Designing a minibinder against PadR

The site on PadR, a transcriptional regulator from Micrococcaceae, posed a problem of mixed chemistry. Its helices presented nonpolar and aromatic surfaces beside acidic ones, while its strands carried a tryptophan and a run of basic side chains. A binder had to cover the nonpolar patches while accommodating charges of both signs.

The target sequence was: MSDQREKIATNIRKGVLEYCVLASLASGDKYGLELAEALTARKLTAGEGSLYPLLARMKATGLVETYWEEGASGRKRKYYTITEHGHLMVGEFRGVWEAISMQVTDLLGEQHGIDS

The 74-residue starting binder was: SEARERALDRFEIFLDRIENYLDNPEIVEFAERFVDAFLARLRSGEPAEALRELIEDYEREFERELAELRAAAQ

The predicted pose of the binder on its target:
């Protein structure tokens, strides 16, 4: 039972992961492992291996930028920062998510006969 | 620890190198496998040496992947 629930959740997470990444970066710049940890802590990852290819695509499409900061070994870590375009997309996503959530909830309420 | 931090730094550097090839689906699949394997071991609390050895194994596999891509592009 919980295995099927997790499969459903995983598919949903795949559809929203990009916007969850943006929302996480809106609270502060992070390097890749920090970002992975932040999303995992909220149970928002759909598969952590796909996070880095996603980040590369988000950079290529102007949703995030990167810069290097020195790590403990004297070597640099790549930090991700959300762009103005990225902030606009989080804003759009918030509205879309709210609307879809209401539409799904309303449909599910019809199945329970709440209005009958 | 400092050894664990150095392994984490090496992980990030290797991922940055891989990023240059992510227009290739084979390299995307490789990167996904590597990240999944590394994070699984990091979370299980494996020692820094095991993390470093995993990175080294994947670095060797990456060189083989690149050689195959170059051969296919001839």

Every structure and effect described here came from computational prediction, not from measurement. Each mutant was made from, and compared with, the best design so far, called the reference. Initially, binder helix 1 ran past the target's Leu33, Tyr52 and basic strand residues, while helix 2 lay against the target from Thr40 to Pro53.

1. With L8F and L15Y in place, the target was predicted to be engaged less well than by the reference. In helix 1, Phe8 extended leucine's contact with target Leu33 to Tyr31 and Arg77, and Tyr15 added a hydrogen bond to the backbone of target Tyr52. However, binder Phe11, Glu19 and Arg43 each lost an interaction, suggesting that the larger rings disturbed the fit elsewhere.

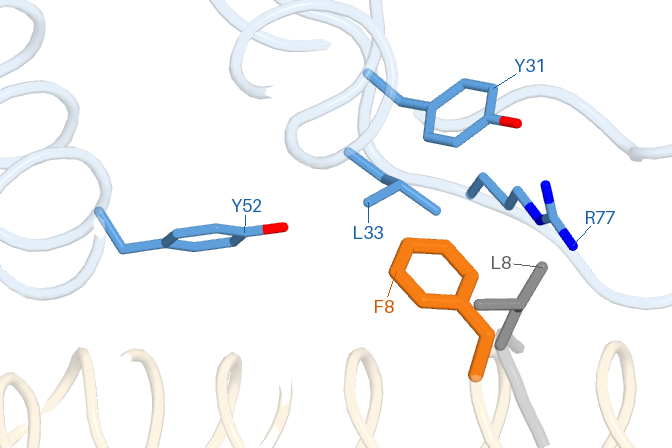
L8F is shown with target Tyr31, Leu33, Tyr52 and Arg77, with the old side chain gray, the new one orange and target residues blue. Dashes in these pictures mark polar contacts in a single prediction; some don't hold up in repeat predictions, and the text doesn't count them.

2. V28I and R43I, both in helix 2, pushed predicted binding sharply downward. Ile28 rested on target Pro53 as valine had, but Ile43 gave up arginine's hydrogen bond to target Thr40 and salt bridge with Glu48. Binder Glu19 also parted from target Lys59. The missing charge at 43 was a plausible cause, though it was not isolated.

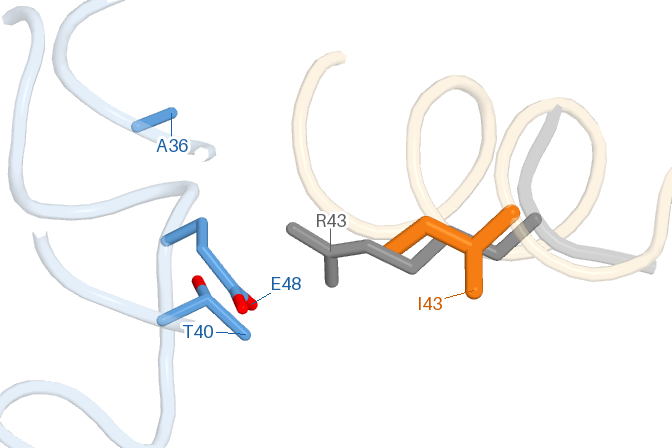
R43I is shown with target Ala36, Thr40 and Glu48.

3. Within the binder, F11L and L22Y left the predicted affinity about the same. Leu11 lost phenylalanine's contacts with target Leu33 and Tyr52, while Tyr22, in the loop, settled against target Tyr52, Pro53 and Ala56. Gain and loss may have canceled, or both may have mattered little. The bridge from binder Glu19 to target Lys59 again disappeared, at no evident cost.

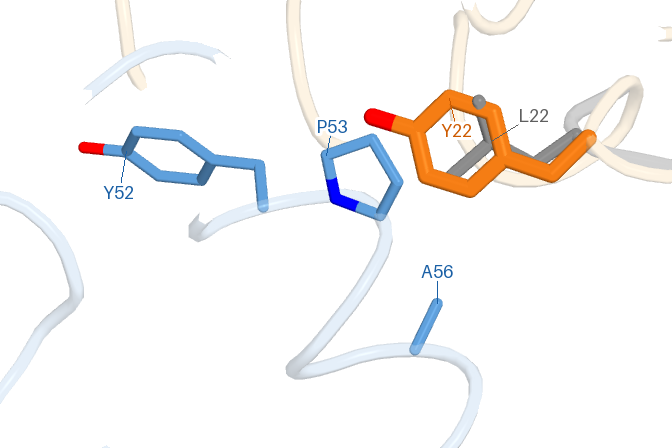
L22Y is shown with target Tyr52, Pro53 and Ala56.

4. If tested, the mutant carrying D9K and E32D would be expected to fall far behind the reference. Binder Asp9 had paired with target Arg77, and binder Glu32 had covered target Gly49 and Ser50. No reliable pose emerged for the mutant. Lysine may have been repelled by the basic strand, but the shortening at 32 could also have contributed.

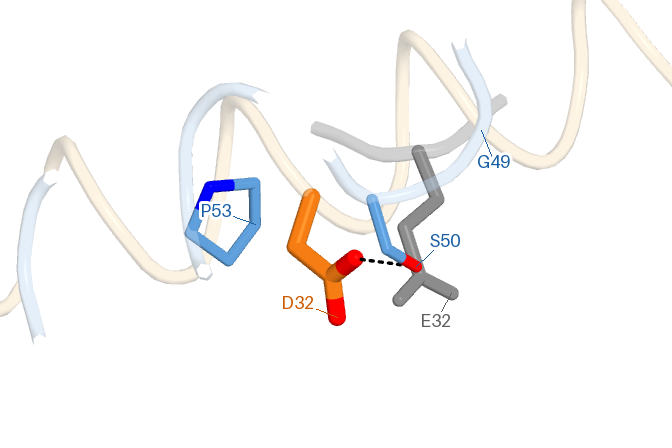
E32D is shown with target Gly49, Ser50 and Pro53.

5. Owing to R6H and D9S, the modelled interaction was reinforced, and this mutant became the reference. Ser9 exchanged aspartate's salt bridge with target Arg77 for a hydrogen bond to the backbone of Lys76, while position 6 had no stable contact before or after. Binder Glu5 and Leu8 moved from target Arg77 and Leu33 to Arg75, and binder Glu12 met target Trp68. A small hydroxyl side chain and one less arginine may have helped helix 1 settle against the basic strand, although neither change was tried alone.

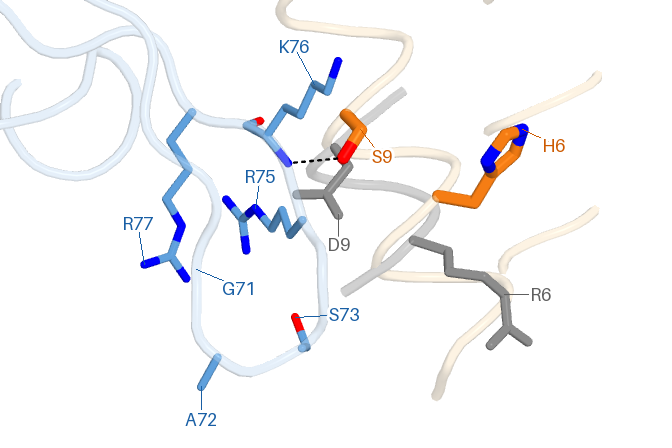
D9S and R6H are shown with target Arg75, Lys76, Arg77 and their neighbors.

6. With L8W and E12L in place, predicted engagement was far poorer than for the reference. Binder Leu8 had lain against target Arg75 and binder Glu12 against target Trp68, but the mutant could not be placed with confidence. Added bulk at 8, or the loss of an acid near the basic strand, might have been responsible.

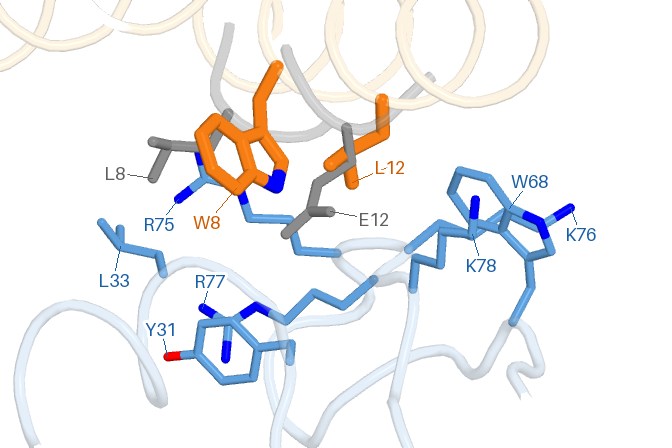
E12L and L8W are shown with target Leu33, Trp68 and the stretch from Arg75 to Lys78.

7. R43K left predicted binding essentially where it was. Lysine preserved the salt bridge with target Glu48, suggesting that either positive side chain could serve at this position in helix 2. The reference kept arginine.

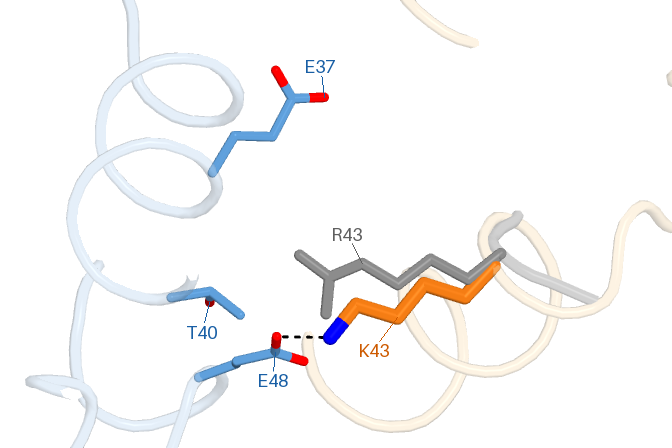
R43K is shown with target Glu37, Thr40 and Glu48.

8. Within the binder, L15Y greatly decreased the predicted affinity. Tyrosine lay against target Tyr52 as leucine had, now without the backbone hydrogen bond seen in the first mutant. Binder Glu5 regained target Arg77, and binder Glu19 lost target Lys59. These shifts explained little, but the isolated change suggested that the larger, more polar ring fitted poorly.

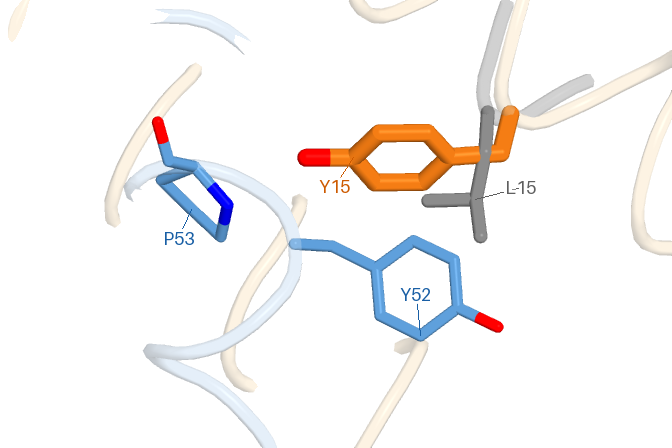
L15Y is shown with target Tyr52 and Pro53.

9. In a test, E19R with R43M would be expected to finish far behind the reference. Binder Glu19 had bridged target Lys59 and Lys78, and binder Arg43 had paired with target Glu48. The mutant's pose was too uncertain to read contacts from. Both changes removed complementary charges, and arginine at 19 would probably have been repelled by the lysines.

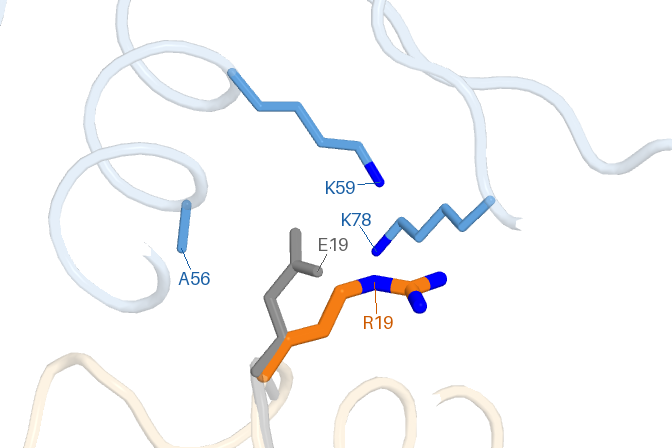
E19R is shown with target Ala56, Lys59 and Lys78, with the mutant laid onto the earlier design's pose.

10. After E32T and L39A, the modelled interaction was largely undisturbed. Thr32 kept contact with target Gly49 but not Ser50, and Ala39 still reached target Glu48. Binder Val35 and Asp36 also approached Glu48, the latter bringing like charges together. This face of helix 2 apparently tolerated smaller side chains, but the changes were not retained.

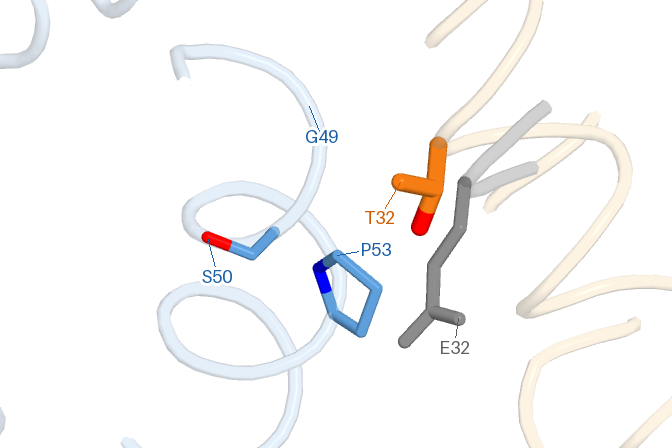
E32T is shown with target Gly49, Ser50 and Pro53.

11. With E12D in place, the target was predicted to be engaged better, and this mutant became the reference. Glutamate had simply lain against target Trp68. Aspartate kept that contact and added a salt bridge with target Arg77 and a hydrogen bond to the backbone of Lys78. Binder His6 replaced Glu5 and Leu8 against target Arg75, and binder Ile13 reached target Lys76. One methylene fewer apparently put the carboxylate where it could meet both side chain and backbone.

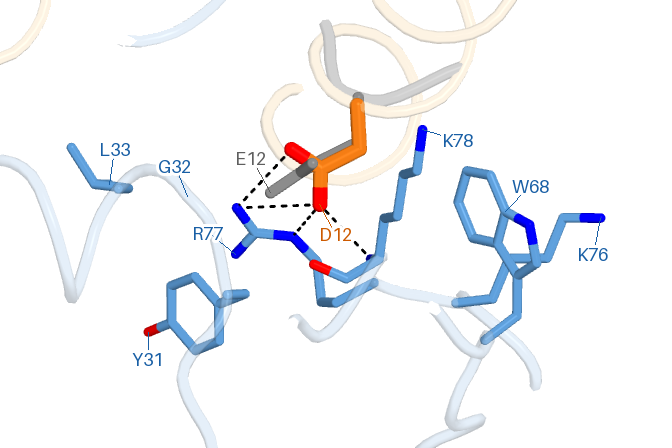
E12D is shown with target Trp68, Arg77, Lys78 and nearby residues.

12. E2D and E19W drove predicted binding steeply downward. Binder position 2, previously free, only grazed target Ser73. Trp19 kept glutamate's contact with target Ala56 but lost both lysine salt bridges, and binder Asp12 no longer nestled against target Arg77. The uncharged ring at 19 seemed the likelier cause.

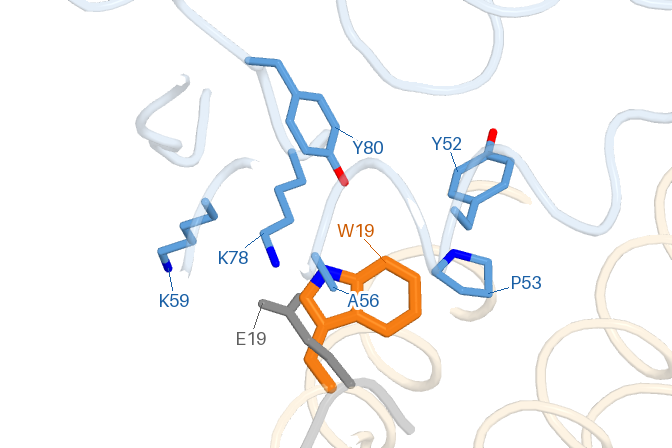
E19W is shown with target Ala56, Lys59, Lys78 and nearby residues.

13. Within the binder, L15A and V28S decreased the predicted affinity. Ala15 still touched target Tyr52, but Ser28 made only marginal contact with target Pro53, which binder Leu22 now met. Both changes removed nonpolar surface, probably leaving these two target rings less well covered.

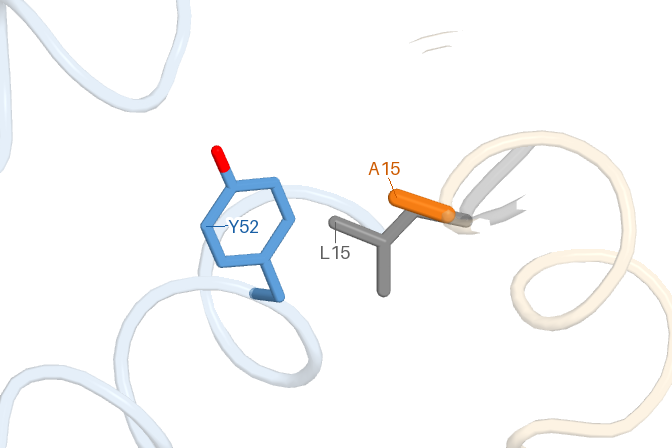
L15A is shown with target Tyr52.

14. If tested alone, L22Y would be expected to come out about level with the reference. In the loop, leucine had only brushed target Pro53 and Ala56, whereas tyrosine lay firmly against both. Extra contact at this edge apparently added little, and leucine was kept.

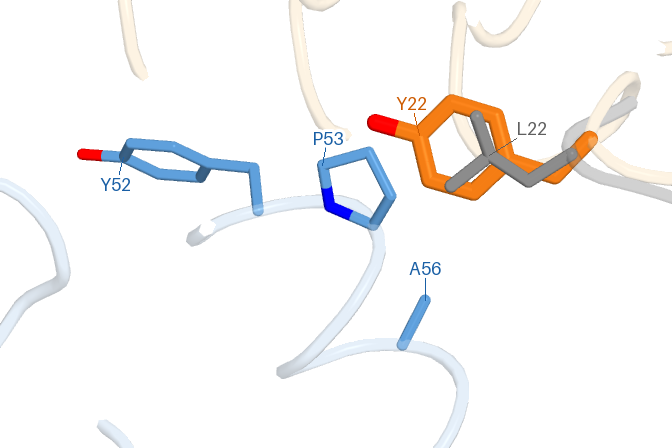
L22Y is shown with target Tyr52, Pro53 and Ala56.

15. Owing to D12W, the modelled interaction was severely undermined. Tryptophan spread over target Gly32, Tyr52, Trp68 and Lys78 but forfeited aspartate's salt bridge and backbone hydrogen bond. Binder Phe11 and Val35 also left target Tyr52, and binder Ile13 left target Lys76. The ring probably displaced its neighbors, and new contacts near the binder's amino terminus did not compensate.

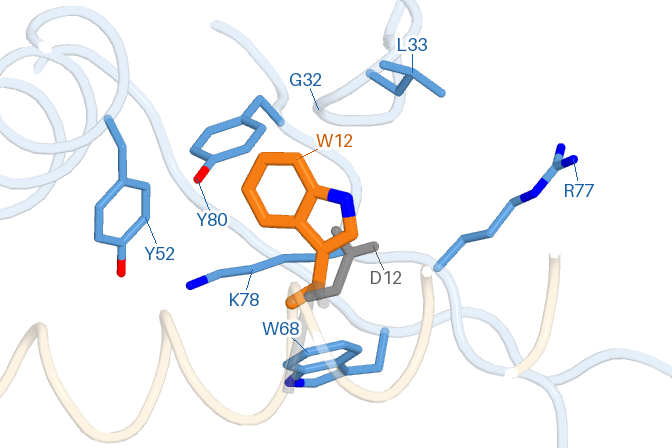
D12W is shown with target Tyr52, Trp68, Arg77, Lys78 and nearby residues.

16. With L8S and E19V in place, the target was predicted to be held far less well. Ser8 scarcely reached target Leu33, which leucine had covered. Val19 kept target Ala56 but lost both lysines, and binder Asp12 lost its bridge to target Arg77. Every replacement of binder Glu19 had now fared badly, implicating its charge, although each came with a second change.

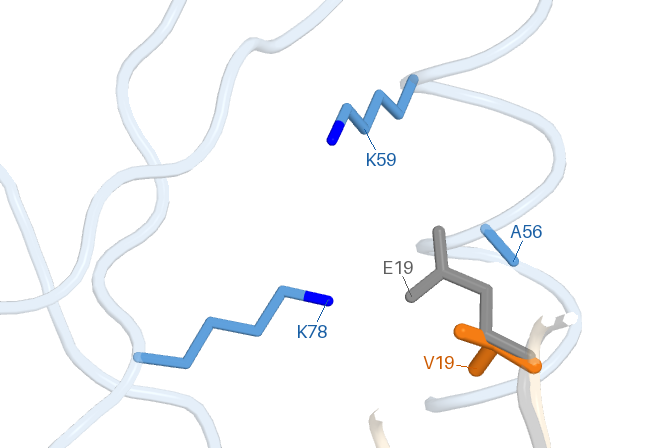
E19V is shown with target Ala56, Lys59 and Lys78.

17. E2W and D36N moved predicted binding in neither direction and were not retained. Trp2 only skimmed target Ser73, and Asn36 preserved aspartate's hydrogen bond to the backbone of target Gly49. That bond apparently needed a polar group but no charge.

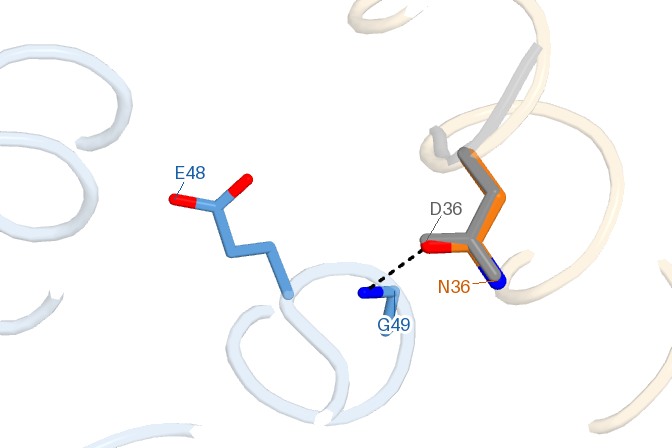
D36N is shown with target Glu48 and Gly49.

The best design carried R6H, D9S and E12D. It was predicted to bind far better than the starting design, with a confidently modelled interface in which binder His6 also hydrogen-bonded to target Arg75.

Its sequence was: SEAREHALSRFDIFLDRIENYLDNPEIVEFAERFVDAFLARLRSGEPAEALRELIEDYEREFERELAELRAAAQ

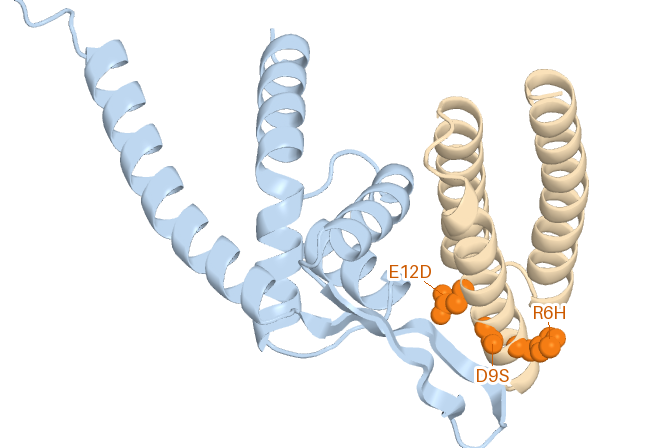
The final complex is shown with the target pale blue, the binder pale orange and the side chains that differ from the start as orange spheres.

Against the target's basic strand, the predictions favored short polar side chains on the binder: aspartate at 12, engaging target Arg77 and the Lys78 backbone, and serine at 9, introduced together with histidine at 6. Binder Asp16 and Glu19 supplied acids for the target's lysines, and either arginine or lysine at 43 matched target Glu48. Midsized aliphatic residues were preferred at binder positions 8, 15 and 28, against target Leu33, Tyr52 and Pro53, although only 15 was changed alone. Binder positions 2, 22, 32, 36 and 39 tolerated some variation. The predictions argued most directly against large aromatic rings at 12 and 15 and, on the evidence of paired changes, against lysine at 9 or loss of the charges at 19 and 43.